Q: An aromatic phenylalanine sits in a loop at one end of the binding site on our target, ribosome-binding factor A from Spirochaetota.

The target sequence is: MSIREERIKKSIEKEVMNLIVNGSIKDPRVPNLLTITKVTLSKDKHYSHIYITLTGTEQAKELAVKGLNNAKGFIQLNLADKLQLRYTPKIEFRLDKFEDKAELVDELLKQISDELHNGAIKSDE

The starting minibinder, 89 residues long, is: SKDMRLFNWLLYIVAQLALGIVREYFEDKHSKLHKYNILNAKEVMKMFEKQAKKVEKEAKERGDKKELEEIKEGKEKYEIAKRVILGLE

The predicted pose of the binder on its target:
Amino acid sequence: MSIREERIKKSIEKEVMNLIVNGSIKDPRVPNLLTITKVTLSKDKHYSHIYITLTGTEQAKELAVKGLNNAKGFIQLNLADKLQLRYTPKIEFRLDKFEDKAELVDELLKQISDELHNGAIKSDE
Amino acid sequence: SKDMRLFNWLLYIVAQLALGIVREYFEDKHSKLHKYNILNAKEVMKMFEKQAKKVEKEAKERGDKKELEEIKEGKEKYEIAKRVILGLE
């Protein structure tokens, strides 16, 4: 996976979360608290799936996905404006179907450790 | 079991939120996004701690040593994530 691809995925995640945090997505099905767990990007970079989860009933989770997808045109325009990419990927929100695998948590803890280390080095400079 | 699936899912979410908190902290720790991530993490932490007590009690009642070890390992990983979340608040 290329460094550019990872930057695009992280940028999509951050800008989508900023829209949610700032209250820019007005659909009432989008809850106050949700988490993006994964962003995928197709090989041609034309499509991106944004996986979310939240605490609550399965109905609440399904409604959140529907609300986000109802707003995807607005979100798409904001991503295009902010990221200034030649081709902004077409987005679609999906519900995270977490599989119970210890490796996923271990990988996250390793990333946390790495990011803390890198951040601590940067702060000392 | 469904209860252990929820336990592991909440642990996964706490870890995801901890990672996001680390990343945004070094970008802008005063951002609305950072504050949002902390609030979200604290809510999920409450749910994890409640679920952990439930699955531990039930596993003890059944004498399920394998599940008790799994719960112990999950709680250790949770404590790592919790220390990060609270330390970067």

What kind of evidence do we have?

A: Every structure and binding effect here is computed, and none is measured. Mutated residues belong to the binder, and the partners they touch belong to the target.

Q: The first candidate pairs Trp9Phe with Ala81Leu. Trp9, in helix 1, rests against Leu54, Lys61 and that phenylalanine, Phe98; Ala81, in helix 3, has no stable partner. What happens?

A: It is predicted to bind far worse. No reliable placement on the target emerges, so contacts cannot show which mutation is responsible.

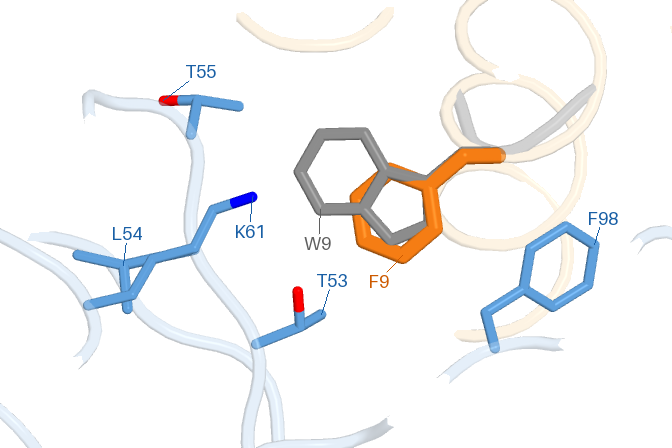
Trp9Phe, overlaid on the earlier pose near Leu54, Lys61 and Phe98, with the old side chain gray, the new orange and target residues blue. Throughout, dashed lines are the polar contacts of just the one model drawn; the discussion ignores those that don't recur across predictions.

Q: What about Ile13Pro with Arg23Tyr, both in helix 1? Ile13 touches Thr53, while Arg23 forms a salt bridge with Glu115 near the like-charged Lys10.

A: The calculation strongly disfavors it. Tyr23 hydrogen-bonds to Lys10, but Pro13 only grazes Thr53, and binder Asn8 loses Asp100. Proline probably distorts the helix.

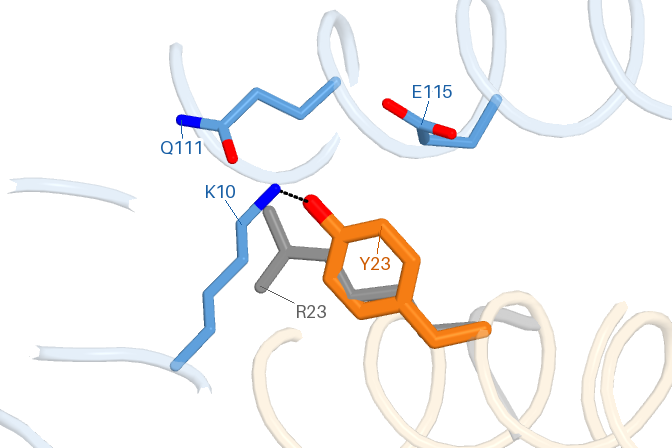
Arg23Tyr beside target Lys10 and Glu115.

Q: And Glu24Asp with Glu43Asn? Glu24, in helix 1, pairs with Lys14; Glu43, in helix 2, lies against Leu33.

A: This is far inferior by the score. Asn43 still meets Leu33, but Asp24 loses the salt bridge, plausibly because it is too short.

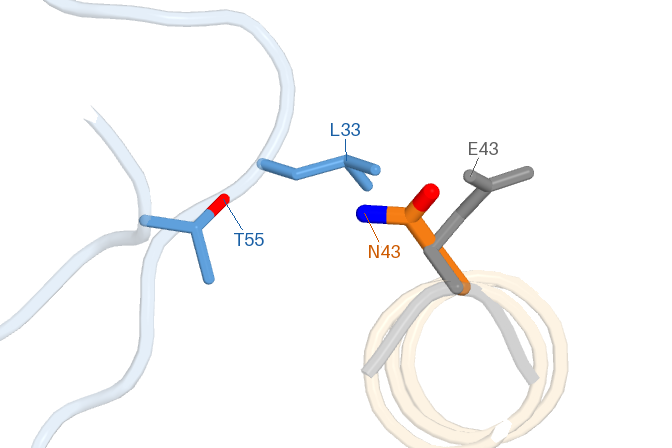
Glu43Asn beside target Leu33 and Thr55.

Q: Next come Tyr12Thr and Asn40Val. Tyr12, in helix 1, contacts Thr37, Phe98, Leu104 and Leu108 and hydrogen-bonds to Asp96. Asn40, in helix 2, bonds to Thr35 and the Leu34 backbone.

A: The pair is predicted to be severely damaging, and the binder's placement becomes uncertain. Removing both a broad aromatic surface and a hydrogen-bonding amide may loosen both helices.

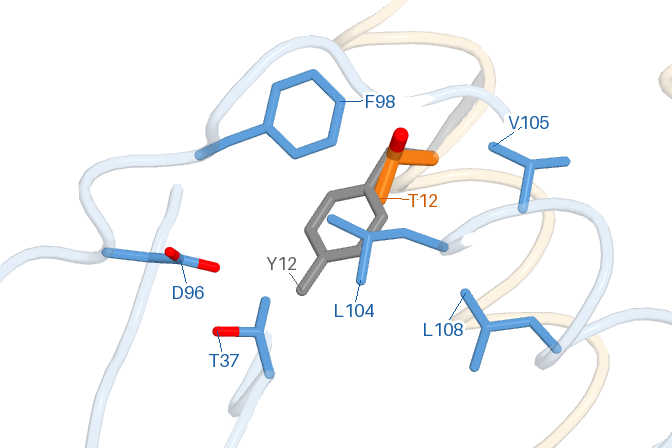
Tyr12Thr, overlaid on the earlier pose near target Asp96, Phe98 and Leu108.

Q: How do Gly20Lys and Arg23Gln fare? Gly20, in helix 1, has no steady partner, and Arg23 pairs with Glu115 near Lys10.

A: The calculation favors them, making this the best design so far. Lys20 forms a salt bridge with Glu13 and bonds to the Ile36 backbone, while Gln23 hydrogen-bonds to Glu115. Both the added anchor and reduced repulsion from Lys10 may help.

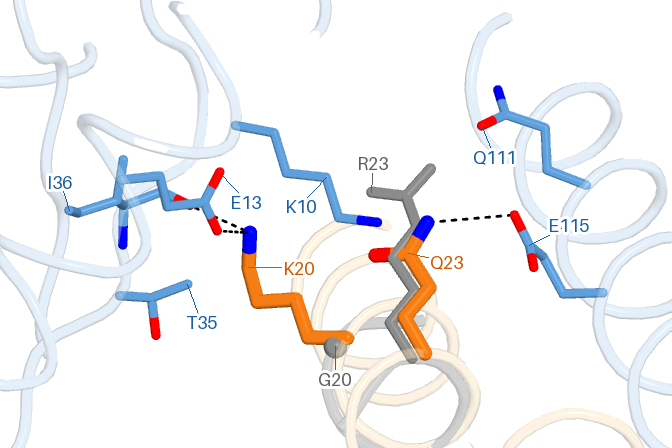
Arg23Gln and Gly20Lys with target Lys10, Glu13, Ile36 and Glu115.

Q: Building on that, what of Phe26Tyr and Met47Gln? Phe26, in helix 1, covers Leu116 and Gly119; Met47, in helix 2, meets Thr55.

A: This candidate is predicted to bind better, and both mutations carry forward. Their partners stay the same, while binder Tyr12 recovers contacts with Asp96 and Phe98 that the previous step lost. The local contacts leave the gain unexplained.

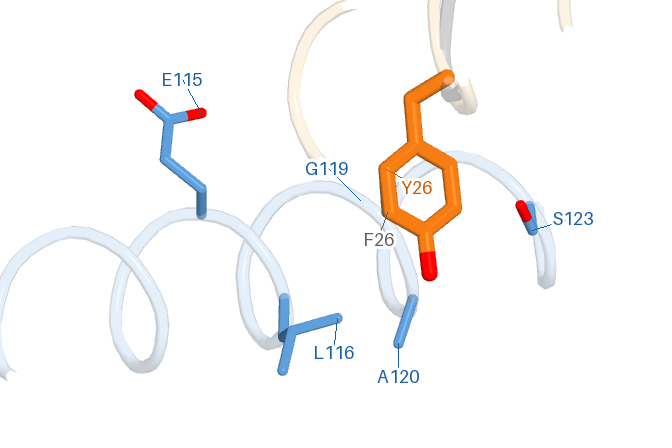
Phe26Tyr beside target Leu116 and Gly119.

Q: What about Leu17Arg with Glu43Gln? Leu17, in helix 1, rests on Thr35, and Glu43 on Leu33.

A: It is far inferior by the score. Arg17 keeps Thr35 and reaches Glu13 and the Ile36 backbone, while Gln43 only brushes Leu33 and Thr55. Arg17 may compete with binder Lys20 for the same partners.

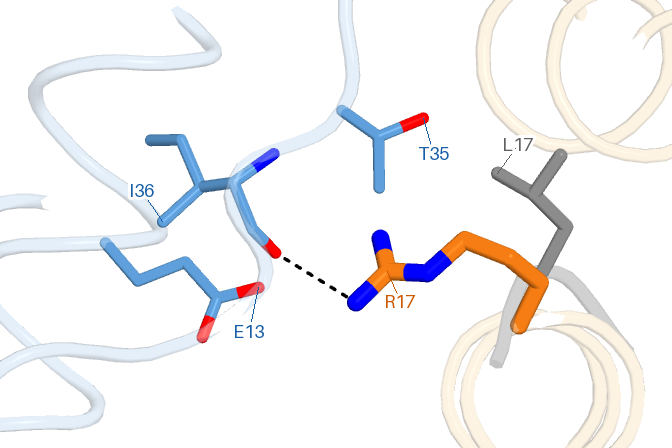
Leu17Arg with target Glu13, Thr35 and Ile36.

Q: And Asn8Arg with Val84Met? Asn8, in helix 1, touches Phe98 and bonds to Asp100; Val84, in helix 3, meets Ile112.

A: They are predicted to be tolerated, with little change, and are not kept. Arg8 forms a salt bridge with Asp100 and Met84 adds Leu116, but ordering these flexible side chains may offset the benefit.

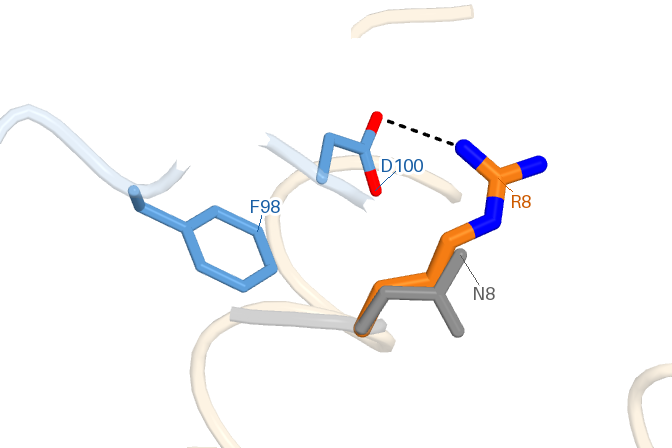
Asn8Arg beside target Phe98 and Asp100.

Q: Take Ala15Gly with Glu27Met, both in helix 1. Ala15 sits against Leu108, and Glu27 pairs with Lys14.

A: That candidate is predicted to bind worse. Both new residules make only glancing contact. Losing the salt bridge could matter, as could glycine's missing methyl group and weak helix preference.

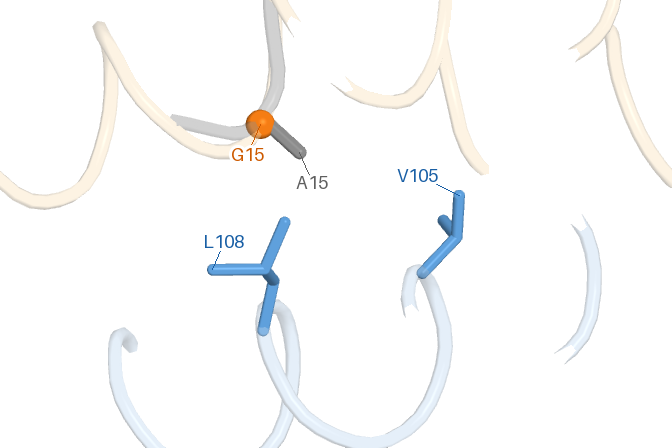
Ala15Gly beside target Val105 and Leu108.

Q: What follows from Leu17Phe and Gln47Ala, where the old residues touch Thr35 and Thr55, respectively?

A: The calculation heavily disfavors them. Phe17 keeps Thr35, but binder Asn40 loses its hydrogen bond there, and Ala47 loses Thr55. The ring may crowd a polar contact, while alanine seems too short.

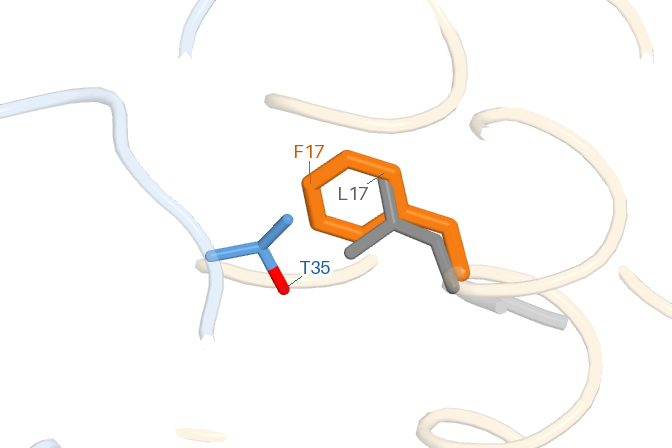
Leu17Phe beside target Thr35.

Q: And Gln23Ala with Leu33Gln? Gln23 bonds to Glu115. The binder's own Leu33, in helix 2, skims Lys14, Met17, Asn18 and Val21.

A: This is predicted to be very damaging. Gln33 bonds to Asn18 and the Lys14 backbone, but Ala23 loses Glu115 and binder Glu24 loses its salt bridge. The new bonds apparently cannot make up the difference.

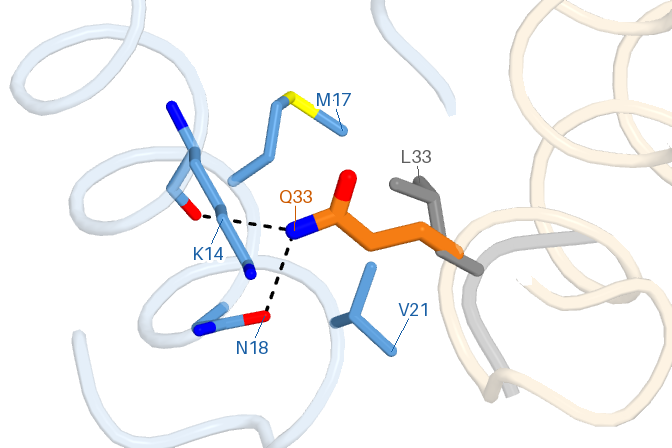
Leu33Gln with target Lys14, Met17, Asn18 and Val21.

Q: Now Trp9Phe comes with Gln16His. Trp9 currently touches Thr53, Asp96 and Phe98. Gln16, in helix 1, contacts Thr37 and Leu108 and bonds to the Thr37 backbone.

A: It is superior by the score and becomes the best design so far. Phe9 lies against Lys61 and Phe98; His16 keeps both partners without the backbone bond. These compact rings may fit better together. Phe9 is evidently acceptable here, which casts some suspicion on Ala81Leu in the first candidate.

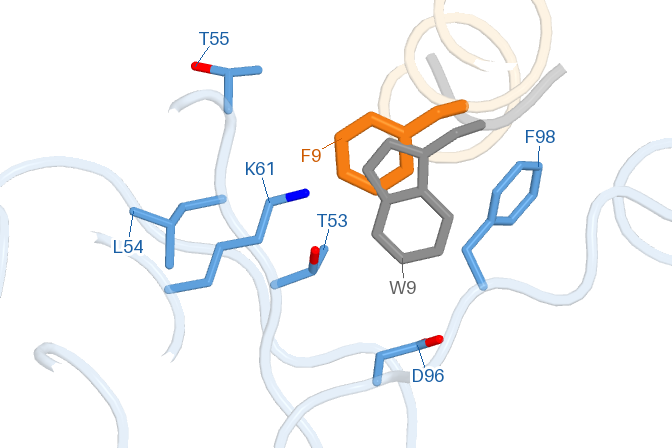
Trp9Phe with target Thr53, Lys61, Asp96 and Phe98.

Q: What about Leu19Ile with Glu24Gln? Leu19, in helix 1, touches Gln111 and Ile112, and Glu24 pairs with Lys14.

A: The candidate is about level by the score and is not adopted. Ile19 adds Leu108, while Gln24 loses Lys14. Extra packing may compensate, or that salt bridge may be dispensable here.

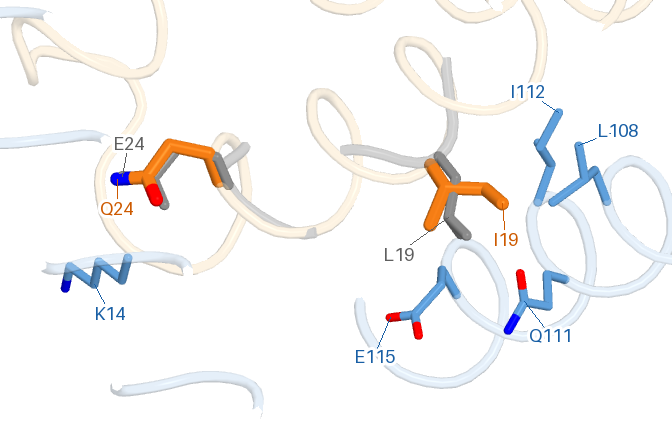
Leu19Ile and Glu24Gln with target Lys14, Leu108, Gln111 and Ile112.

Q: And Leu19Tyr with Lys20Met? Leu19 meets Gln111 and Ile112, while Lys20 holds Glu13 and the Ile36 backbone.

A: It is predicted to bind far worse. Tyr19 adds Leu108, but Met20 merely brushes Glu13 and Met17, and binder Gln23 loses its hydrogen bond. The missing charge is a likely cause, though tyrosine's bulk may contribute.

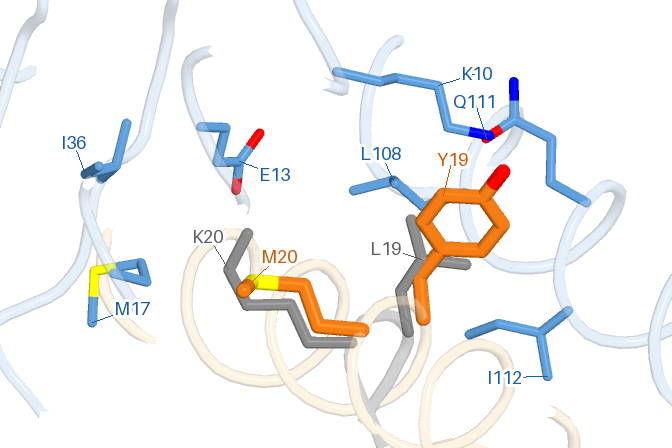
Leu19Tyr and Lys20Met with target Glu13, Ile36, Gln111 and Ile112.

Q: How about Lys20Phe with Ile80Trp? Lys20 has those same polar partners, and Ile80, in helix 3, grazes Leu109.

A: The calculation disfavors it. Phe20 lies against Glu13, Lys14 and Met17, and Trp80 against Leu109, Ile112 and Ser113. Broader packing probably fails to replace lysine's polar bonds.

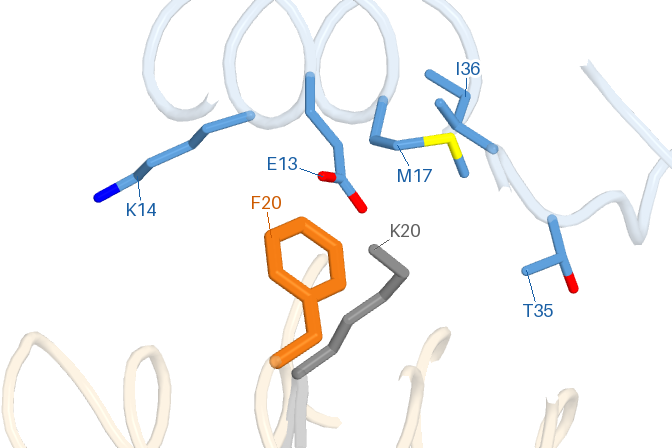
Lys20Phe beside target Glu13, Lys14 and Met17.

Q: Consider Leu11Ala with His16Tyr. Leu11, in helix 1, rests on Val105, and His16 on Thr37 and Leu108.

A: This is inferior by the score. Tyr16 gains bonds to Glu13 and the Ile36 backbone, but Ala11 hardly reaches Val105, and binder Arg5, Asn8 and Phe9 shed contacts. The start of helix 1 may sit less snugly.

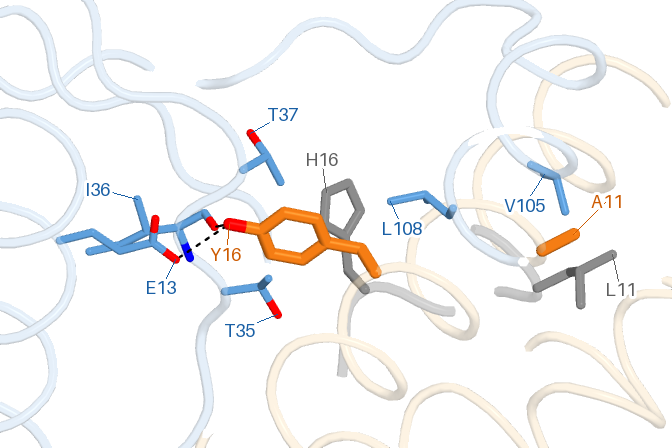
His16Tyr and Leu11Ala with target Glu13, Ile36, Thr37 and Val105.

Q: What of Tyr12Glu with Lys20Leu? Tyr12 bonds to Asp96 and touches Phe98, Leu104 and Leu108; Lys20 links Glu13 and Ile36.

A: They are predicted to be highly damaging. Glu12 makes only faint contacts, and Leu20 touches Glu13 without a salt bridge. A charge facing leucines and a hydrocarbon facing an acid both look mismatched.

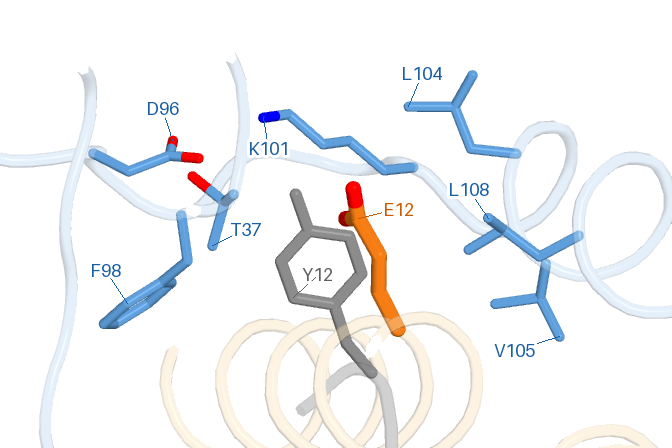
Tyr12Glu with target Asp96, Phe98, Leu104 and Leu108.

Q: And Ala18Gly with Gln47Arg? Ala18, in helix 1, skims Ile112, while Gln47 now hydrogen-bonds to Thr55.

A: The pair is predicted to be tolerated, without a gain, so neither is kept. Gly18 still skims Ile112, and Arg47 preserves the bond, suggesting that either long polar side chain can serve Thr55.

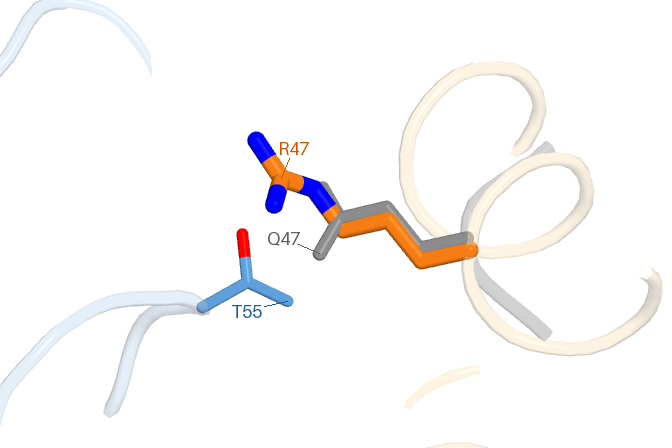
Gln47Arg beside target Thr55.

Q: What about restoring two starting residues with His16Gln and Tyr26Phe? His16 touches Thr37 and Leu108, and Tyr26 covers Leu116 and Gly119.

A: That is predicted to bind worse. Gln16 regains its backbone bond and Phe26 keeps both partners, yet binder Arg5 and Asn8 lose interactions with Phe98, and Phe9 loses Lys61. A small shift of the helix may be responsible, though neither mutation is isolated.

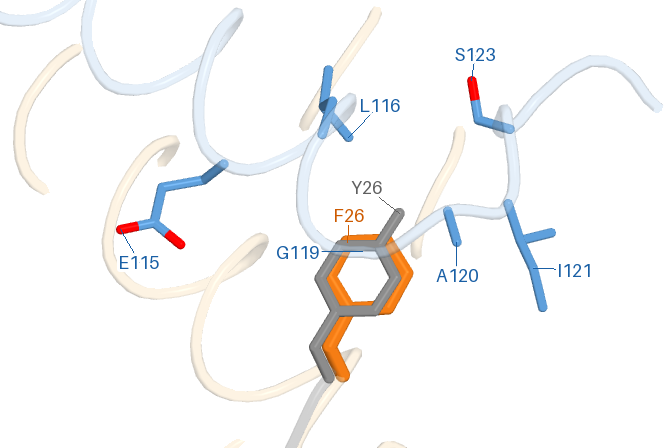
Tyr26Phe beside target Leu116 and Gly119.

Q: Which design is best overall?

A: The one carrying Trp9Phe, Gln16His, Gly20Lys, Arg23Gln, Phe26Tyr and Met47Gln. It is predicted to bind far better than the start, with a confidently modelled interface.

Its sequence is: SKDMRLFNFLLYIVAHLALKIVQEYYEDKHSKLHKYNILNAKEVMKQFEKQAKKVEKEAKERGDKKELEEIKEGKEKYEIAKRVILGLE

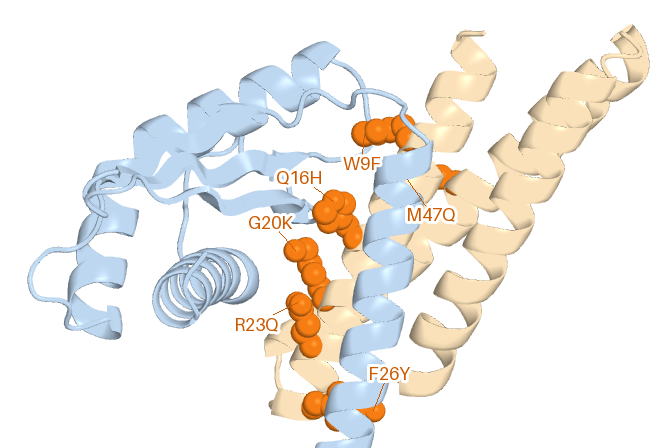
The final complex, with the target pale blue, the binder pale orange and side chains that differ from the start as orange spheres.

Q: So what does this target want from a binder?

A: Because mutations come in pairs, single-position preferences are inferences. The predictions favor a first helix with aromatic Phe9 and Tyr12 around target Phe98, and nonpolar Leu11, Ala15 and Leu19 along target Val105, Leu108 and Ile112. They also favor histidine at 16, lysine at 20 for target Glu13 and the Ile36 backbone, neutral glutamine at 23 for target Glu115, tyrosine at 26, and acidic character near target Lys14.

In helix 2, Tyr36 and Asn40 bond to the target's loop backbone, and a long polar residue at 47 suits target Thr55. Helix 3 adds Lys77 against target Asp106 and Val84 against target Ile112.

The predictions argue against proline at 13, glycine at 15, arginine or phenylalanine at 17, removing the ring at 12, and hydrophobic replacements at 20. They generally favor keeping these anchors over trading them for additional contacts.